Scientist: The target is an aspartyl protease from Oscillatoriophycideae, with this sequence: MIQGEFNNRGELFFEVGLISADGEIVPVMAMLDTGFTGWLAIDNQDADSLGWRNYNYTRDMQTARGEAQFNLYEGKVVIEEEEFTVEVLGGNELVNIILGVLWLRTKRLVVDFPMGVLTLG

The starting antibody Fv, numbered sequentially along its heavy (H:) and light (L:) chains, is: VH: QVQLVQSGAEVKKPGASVKVSCKAFGYTSTGGPIHWVRQAPGQGLEWVGWINMLVSQQRYAQKFQGRVTMTRDTSISTAYMELSRLRSDDTAVYYCARPDSSLIKGLGSWGQGTMVTVSS VL: DIQMTQSPSSVSASVGDRVTIACQASQYVDTKVNWYQQRPGKAPQLLIYKASNLHSGVPSRFSGSGSGTDFTLTINSLQPEDFATYYCQQYKNQLYTFGGGTKLEIK

Predicted structure:
């Protein structure tokens, strides 16, 4: 179980590790977004910097600003010292590293604003 | 064995900005975040923030939000900290530091420090 | 915005003494606390990470303990090189905060 934090807009943030192609674990703050139906979304430049394998396929995804095209990568995420190899969507001008709903198939999300409790695990 | 080497001492007037650099030497890995920590003369340590050297992410202590900007140039393994609208109480030694491992989170490697003096 | 309250602010001790330094977090931080030593005119050096683990090369006379909000650093059988300032630091959610420091002086 990891403890997260709410930002001043009430968005849900958790520390996770990203593993570069060189094997370095890079700690990041990622936003959990239940409106994202995947594992991980990240900016294309960041996926490239991590050396993650680009499958050279794209996927169209509906966003608040209409349909957008995302590149597909294979990436590695660490949560509670456990590694996961997941499909990653790379977009342009993404402000946040995003965790999607697929994590919730095996991990429990608790969000309690009145008590200030935010956990994933 | 990372060696962190910082830019030289700076003397600034109130209202100016300062930009301190921190270059990593001694091996090819640059992936861990670079932290900035300051210490006013005779005072304790104060965390300023960190910048990730692989992804576009940084985080600042609340006290410095709006006055600090951290940037990086990964091609030369260098991190920068810029502090704007300087005032006399920003006079301090500014250290860069790096964890030995992202899982440990302890700052095991430290630069030599950069003295920034703010005086009229 | 987690504050670390460190006590005492200074302590006088003799070589061979046992010294305990305390640190209290304003919120639950699990075991996410580090301890540092700083000698005069030098950069800080990591002693203890994740509350209780000795950093590489740190003598076994140093130990750390605690979880939640209350943490201690203990130095058994003080040596001349241990007279320095000690800082705790929490790092929950990668937002770091140092304690105010404890200056350890020779009696």

Colleague: Every structure here, and every verdict on whether a swap strengthens, weakens or maintains binding, comes from computation rather than measurement.

Scientist: The first variant has asparagine in place of H:Gly31, threonine in place of H:Asn52 and arginine in place of H:Ser56. How does it fare?

Colleague: It ranks lower than the start, which remains the working design. In CDR-H1, H:Asn31 keeps a hydrogen bond to the target's Glu24. In CDR-H2, H:Arg56 adds salt bridges to the target's Asp43 and Asp46, while H:Thr52 trades a hydrogen bond to the backbone of Pro27 for packing against Val26. Farther off, H:Ser102 loses its hydrogen bond to the target's Ile25, and light-chain packing against Gln3 and Gly4 disappears. Those losses may outweigh the new charge pairs.

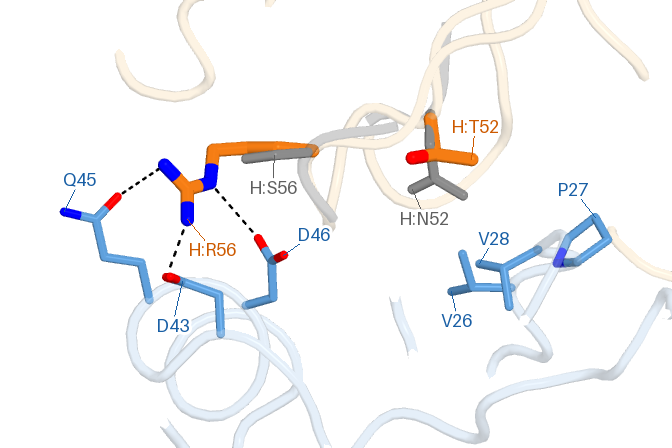
Arginine in place of H:Ser56 and threonine in place of H:Asn52, with old side chains gray, new ones orange, and target residues including Val26, Pro27, Asp43 and Asp46 blue. These views use one predicted model apiece and draw its polar contacts as dashes; some don't hold up in repeat predictions, and the text doesn't count them.

Scientist: What about asparagine in place of H:Gly31, now with aspartate in place of H:Pro33 and serine in place of L:Gln94?

Colleague: Predicted affinity falls sharply, and no reliable binding arrangement emerges. In the working design, H:Pro33 grazes the target's Pro27, and L:Gln94 rests against its Glu15 and Met29. A charge beside the nonpolar Pro27 could be costly, but the three swaps cannot be separated.

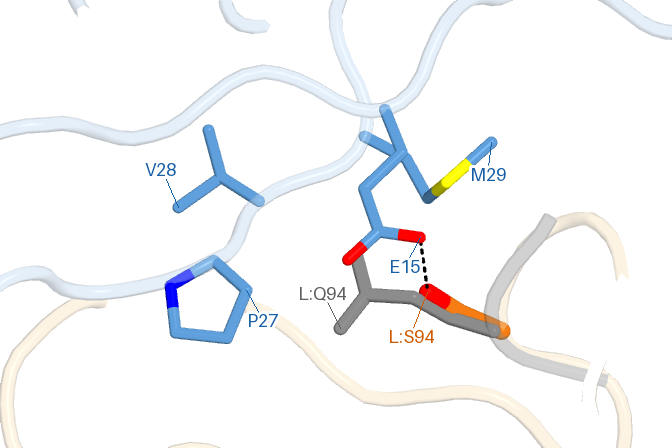
Serine in place of L:Gln94, with the target's Glu15, Pro27, Val28 and Met29.

Scientist: And tyrosine in place of H:Leu54, proline in place of H:Ser102 and serine in place of L:Gln94?

Colleague: That is computed to be very unfavorable, with no trustworthy complex to inspect. H:Leu54 normally sits against the target's Val26 and Leu50, and H:Ser102, in CDR-H3, hydrogen bonds to the backbone of its Ile25. Tyrosine may crowd the first site, and proline has no hydrogen bond to offer the second.

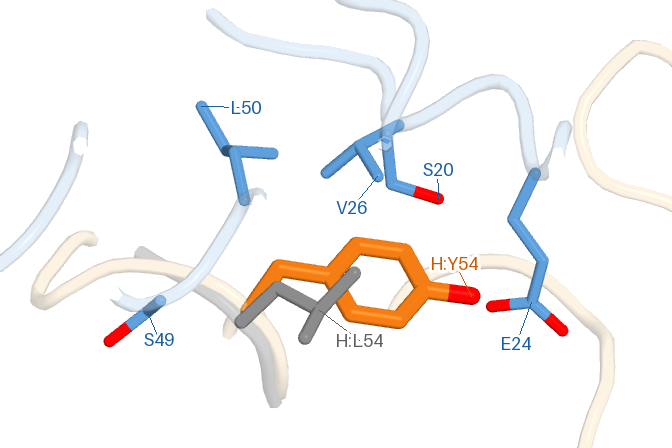
Tyrosine in place of H:Leu54, overlaid on the earlier design's pose beside the target's Val26, Ser49 and Leu50.

Scientist: What does glutamine in place of L:Lys92 do alone?

Colleague: It ranks higher and becomes the working design. The lysine, in CDR-L3, lay against Gln3 in a target loop and hydrogen bonded to it. Glutamine bonds to that residue's backbone instead. The lysine had no salt bridge to the target, so a shorter, neutral amide plausibly suits this spot better.

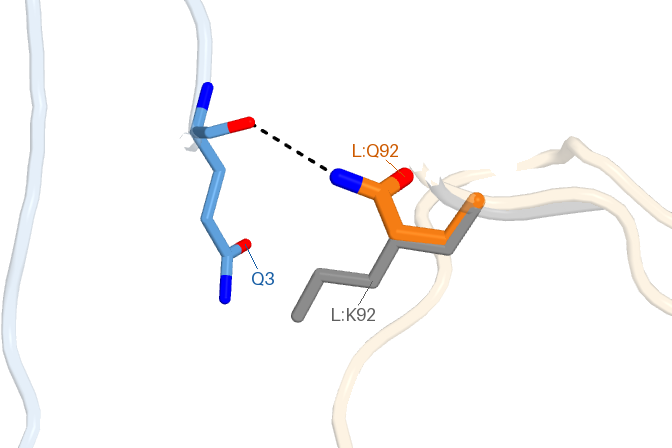
Glutamine in place of L:Lys92, with the target's Gln3.

Scientist: Suppose that design takes arginine in place of H:Ser56, tryptophan in place of L:Tyr28 and aspartate in place of L:Asn93.

Colleague: The combination is predicted to be harmful. H:Arg56 again pairs with the target's Asp43 and Asp46, but L:Trp28 finds no lasting contact where tyrosine brushed Gln3. L:Asn93 bonded to the target backbone at Gln3 and lay against Gly4 and Met29, whereas aspartate only skims Glu5, which may repel it. H:Thr30 also loses its backbone hydrogen bond to the target's Glu24.

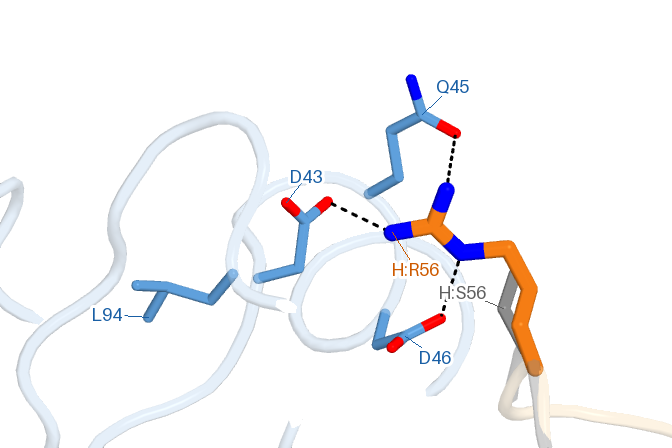
Arginine in place of H:Ser56, with the target's Asp43, Gln45, Asp46 and Leu94.

Scientist: How about lysine in place of H:Ser29, glutamine in place of H:Leu54 and tyrosine in place of L:Gln92?

Colleague: This variant ranks far lower, and its placement on the target is uncertain. H:Ser29 had only a glancing contact with the target's Glu24, but H:Leu54 packed against its helix at Ser49 and Leu50, and L:Gln92 held the backbone of Gln3. Making the leucine polar or removing the glutamine's amide could each contribute.

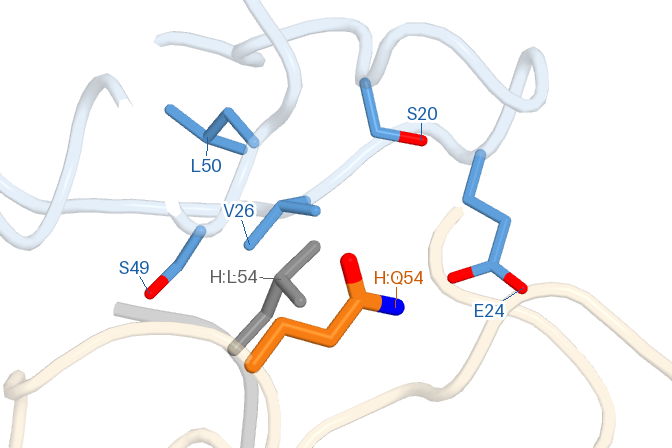
Glutamine in place of H:Leu54, superimposed on the earlier design's pose near the target's Val26, Ser49 and Leu50.

Scientist: What happens with just asparagine in place of L:Gln94?

Colleague: Predicted affinity falls. Glutamine lay against the target's Glu15, Pro27 and Met29, while asparagine hardly reaches Glu15 and Met29. The neighboring L:Asn93 loses its packing with Met29 too. The amide is the same, but one carbon less apparently leaves it short of that surface, with nothing gained in return.

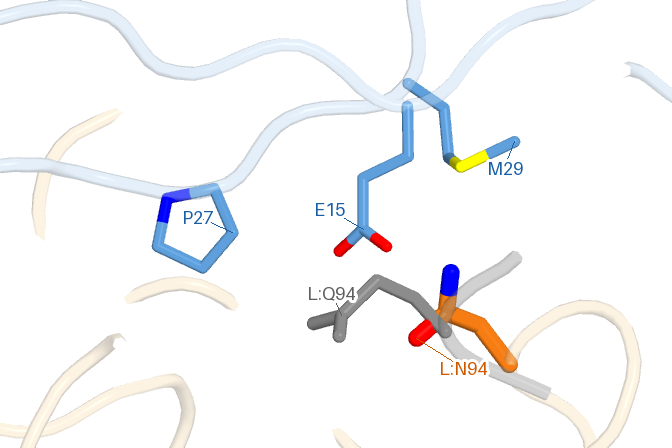
Asparagine in place of L:Gln94, with the target's Glu15, Pro27 and Met29.

Scientist: And methionine in place of H:Ser102?

Colleague: It is predicted to be very harmful, leaving no dependable model of the complex. The serine sits against Ile25 on a target strand. A long side chain may simply not fit where CDR-H3 comes so close.

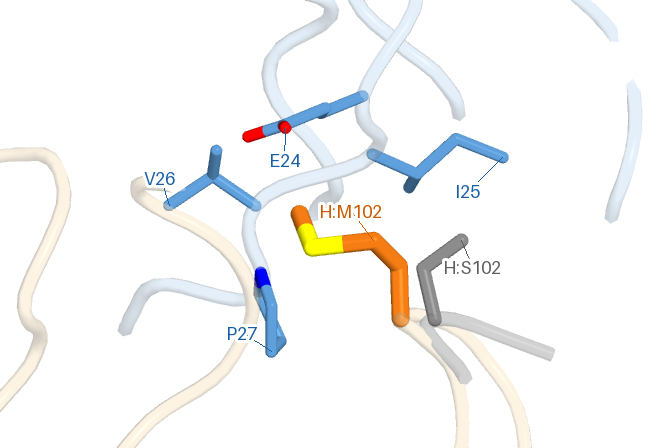
Methionine in place of H:Ser102, overlaid on the earlier design's pose with the target's Glu24, Ile25, Val26 and Pro27.

Scientist: Take tyrosine in place of H:Gly31, phenylalanine in place of H:Val55 and leucine in place of H:Gln57.

Colleague: Together they rank far lower, and the antibody docks differently. H:Tyr31 meets the target's Asp43, Glu93 and Val95, away from the strand that glycine skirted. H:Phe55 adds the target's Val26 and Val28 to valine's contacts. H:Leu57 lies against the target's Leu50, giving up glutamine's packing with Val28 and Met29 and its hydrogen bond to the Met29 backbone. The new hydrophobic contacts seem a poor substitute for the original fit.

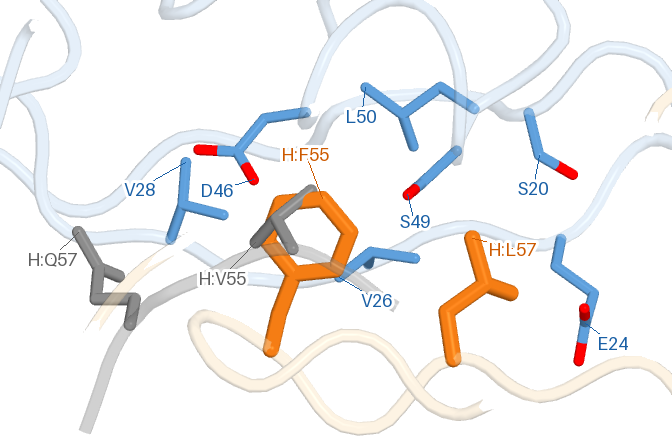
Phenylalanine in place of H:Val55 and leucine in place of H:Gln57, with the target's Val26, Val28, Asp46 and Leu50.

Scientist: What if the only swap is aspartate in place of H:Val55?

Colleague: Predicted affinity falls steeply, and the antibody has no well-defined position. Valine packs against Asp46 and Leu50 on the target's helix. Aspartate would put a negative charge beside both an acid and a hydrophobic side chain, probably combining repulsion with the cost of shedding water.

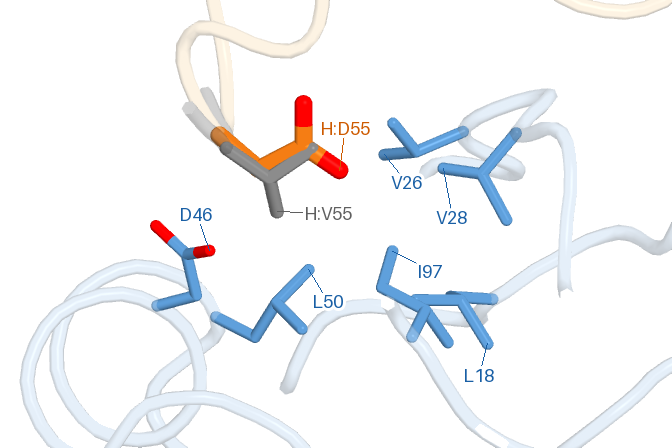
Aspartate in place of H:Val55, laid over the earlier design's pose with the target's Val26, Val28, Asp46 and Leu50.

Scientist: And next door, arginine in place of H:Leu54?

Colleague: That is computed to be strongly unfavorable, again without a credible complex. Leucine covers the target's Ser49 and Leu50, where a long, charged side chain is probably a poor match. Tyrosine and glutamine here also appeared in much lower-ranked variants, consistent with a preference for a moderately sized hydrophobic residue.

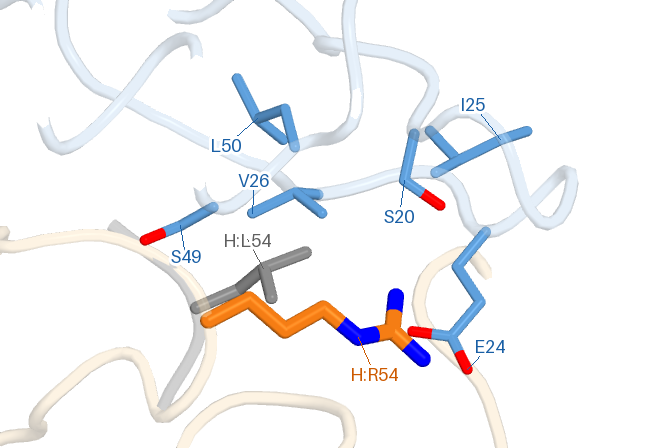
Arginine in place of H:Leu54, overlaid on the earlier design's pose with the target's Glu24, Val26, Ser49 and Leu50.

Scientist: What comes of arginine in place of H:Ser56, tyrosine in place of H:Leu103 and glycine in place of L:Gln94?

Colleague: Predicted affinity rises, and all three enter the working design. H:Arg56 keeps serine's backbone hydrogen bond to the target's Asp46, adding salt bridges to Asp43 and Asp46 and a hydrogen bond to Gln45. H:Tyr103 packs against the target's Ile25, which leucine only brushed. L:Gly94 gives up side-chain packing, but its backbone bonds to the target's Glu15, perhaps because glycine permits an approach that asparagine did not. Some neighboring contacts come and go as well. Arginine made the same contacts in lower-ranked variants, so its salt bridges cannot simply take the credit.

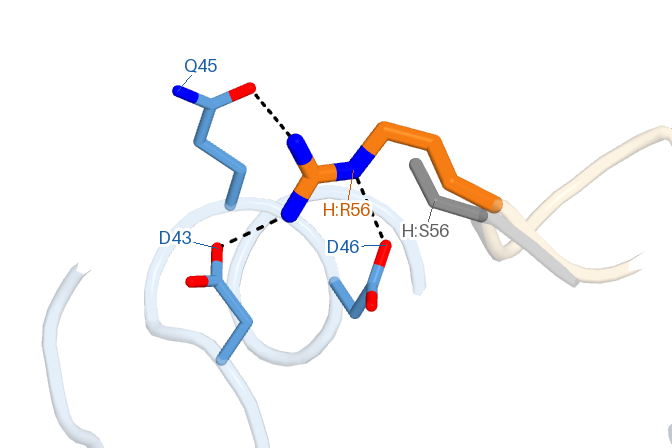
Arginine in place of H:Ser56, with the target's Asp43, Gln45 and Asp46.

Scientist: From there, what about aspartate in place of H:Tyr27, arginine in place of H:Ser102 and aspartate in place of L:Asn93?

Colleague: That variant ranks much lower. H:Asp27 loses tyrosine's hydrogen bond to the target's Glu24. H:Arg102 lies against the target's Ile25 and Pro27 but lacks serine's bond to the Ile25 backbone. L:Asp93 lets go of the target's Gly4 and grazes Glu5, and the salt bridge from L:Lys50 to its Glu81 disappears. Lost polar contacts and extra acids near an acidic surface may both matter.

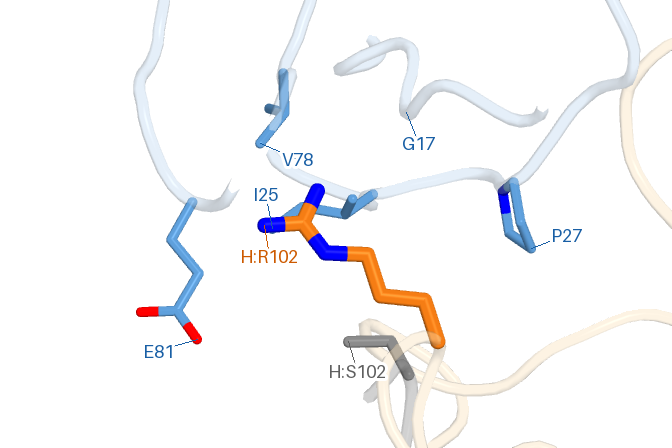
Arginine in place of H:Ser102, with the old binder overlaid on the new pose near the target's Ile25, Pro27 and Glu81.

Scientist: How does serine in place of H:Arg59 compare?

Colleague: It is predicted to be very harmful. The arginine, in CDR-H2, forms a salt bridge with the target's Glu5 and leans on Met29, while serine keeps no stable contact. H:Trp50 picks up packing with Met29, but H:Ser102 and H:Lys105 lose some of theirs. As this is a lone swap, it suggests that arginine's charge, reach or both matter greatly here.

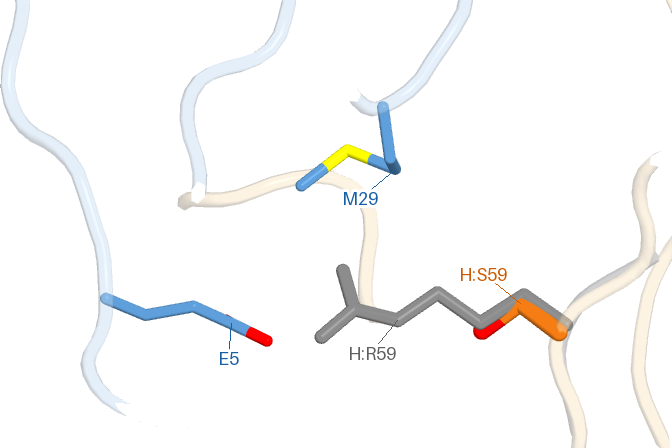
Serine in place of H:Arg59, with the target's Glu5 and Met29.

Scientist: And leucine in place of H:Pro33, serine in place of H:Asn52 and asparagine in place of H:Arg56?

Colleague: This set is computed to be favorable and is carried forward. H:Leu33 packs against the target's Pro27, as proline did. H:Ser52 loses the bond to that residue's backbone and only skims Val26. H:Asn56 gives up the salt bridges but keeps the backbone hydrogen bond to the target's Asp46. Although H:Ser29 gains a hydrogen bond to the target's Glu24, the contacts do not readily explain the improvement.

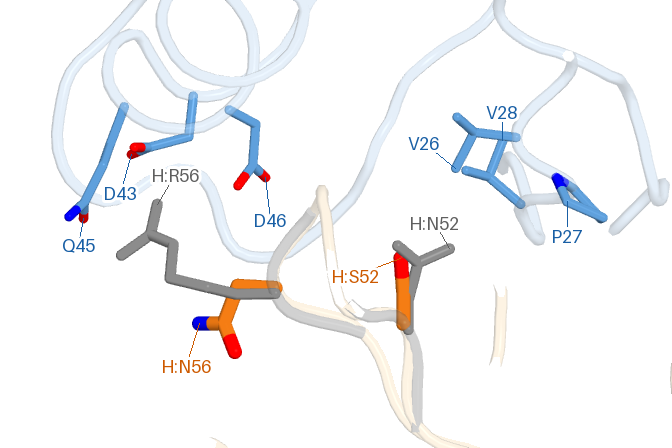
Asparagine in place of H:Arg56 and serine in place of H:Asn52, with the target's Val26, Pro27, Asp43 and Asp46.

Scientist: Which design ranks highest overall?

Colleague: That one, with predicted affinity far above the start. It carries H:Leu33, H:Ser52, H:Asn56, H:Tyr103, L:Gln92 and L:Gly94, and its sequence is: VH: QVQLVQSGAEVKKPGASVKVSCKAFGYTSTGGLIHWVRQAPGQGLEWVGWISMLVNQQRYAQKFQGRVTMTRDTSISTAYMELSRLRSDDTAVYYCARPDSSYIKGLGSWGQGTMVTVSS VL: DIQMTQSPSSVSASVGDRVTIACQASQYVDTKVNWYQQRPGKAPQLLIYKASNLHSGVPSRFSGSGSGTDFTLTINSLQPEDFATYYCQQYQNGLYTFGGGTKLEIK

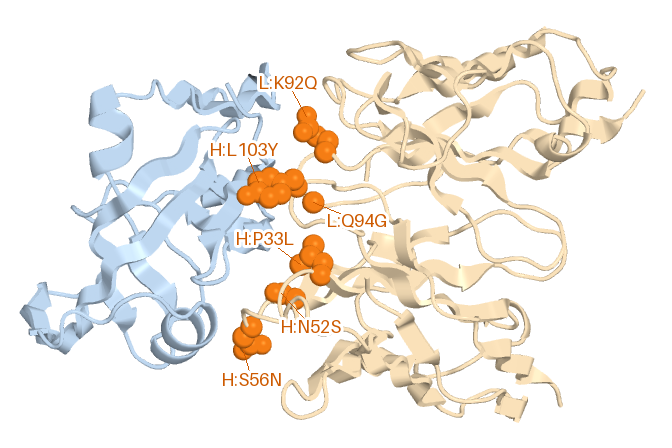
The whole final complex, with the target pale blue, the binder pale orange and side chains that differ from the start as orange spheres.

Scientist: So what does this target want from a binder?

Colleague: The predictions favor compact hydrophobic side chains, H:Leu54 and H:Val55, around the target's Leu50, a small H:Ser102 against its Ile25, and a long, positive H:Arg59 reaching its Glu5. Lone swaps at each carry a large predicted cost. They also favor neutral glutamine over lysine at L:92, beside the target's Gln3.

Support is less direct for H:Gln57 bonding to the target backbone at Met29, H:Tyr103 covering Ile25, and L:Gly94 offering its backbone to Glu15, since those rest on combined swaps. H:Lys105 and L:Lys50 pair with the target's Glu15 and Glu81 in the model but are never varied. At H:56, the backbone bond to the target's Asp46 persists with serine, arginine or asparagine, and salt bridges appear optional.

The predictions disfavor arginine at H:54, aspartate at H:55, bulk at H:102, shortening H:Arg59 to serine and, more tentatively, new acids near the target's Glu5 and Glu24.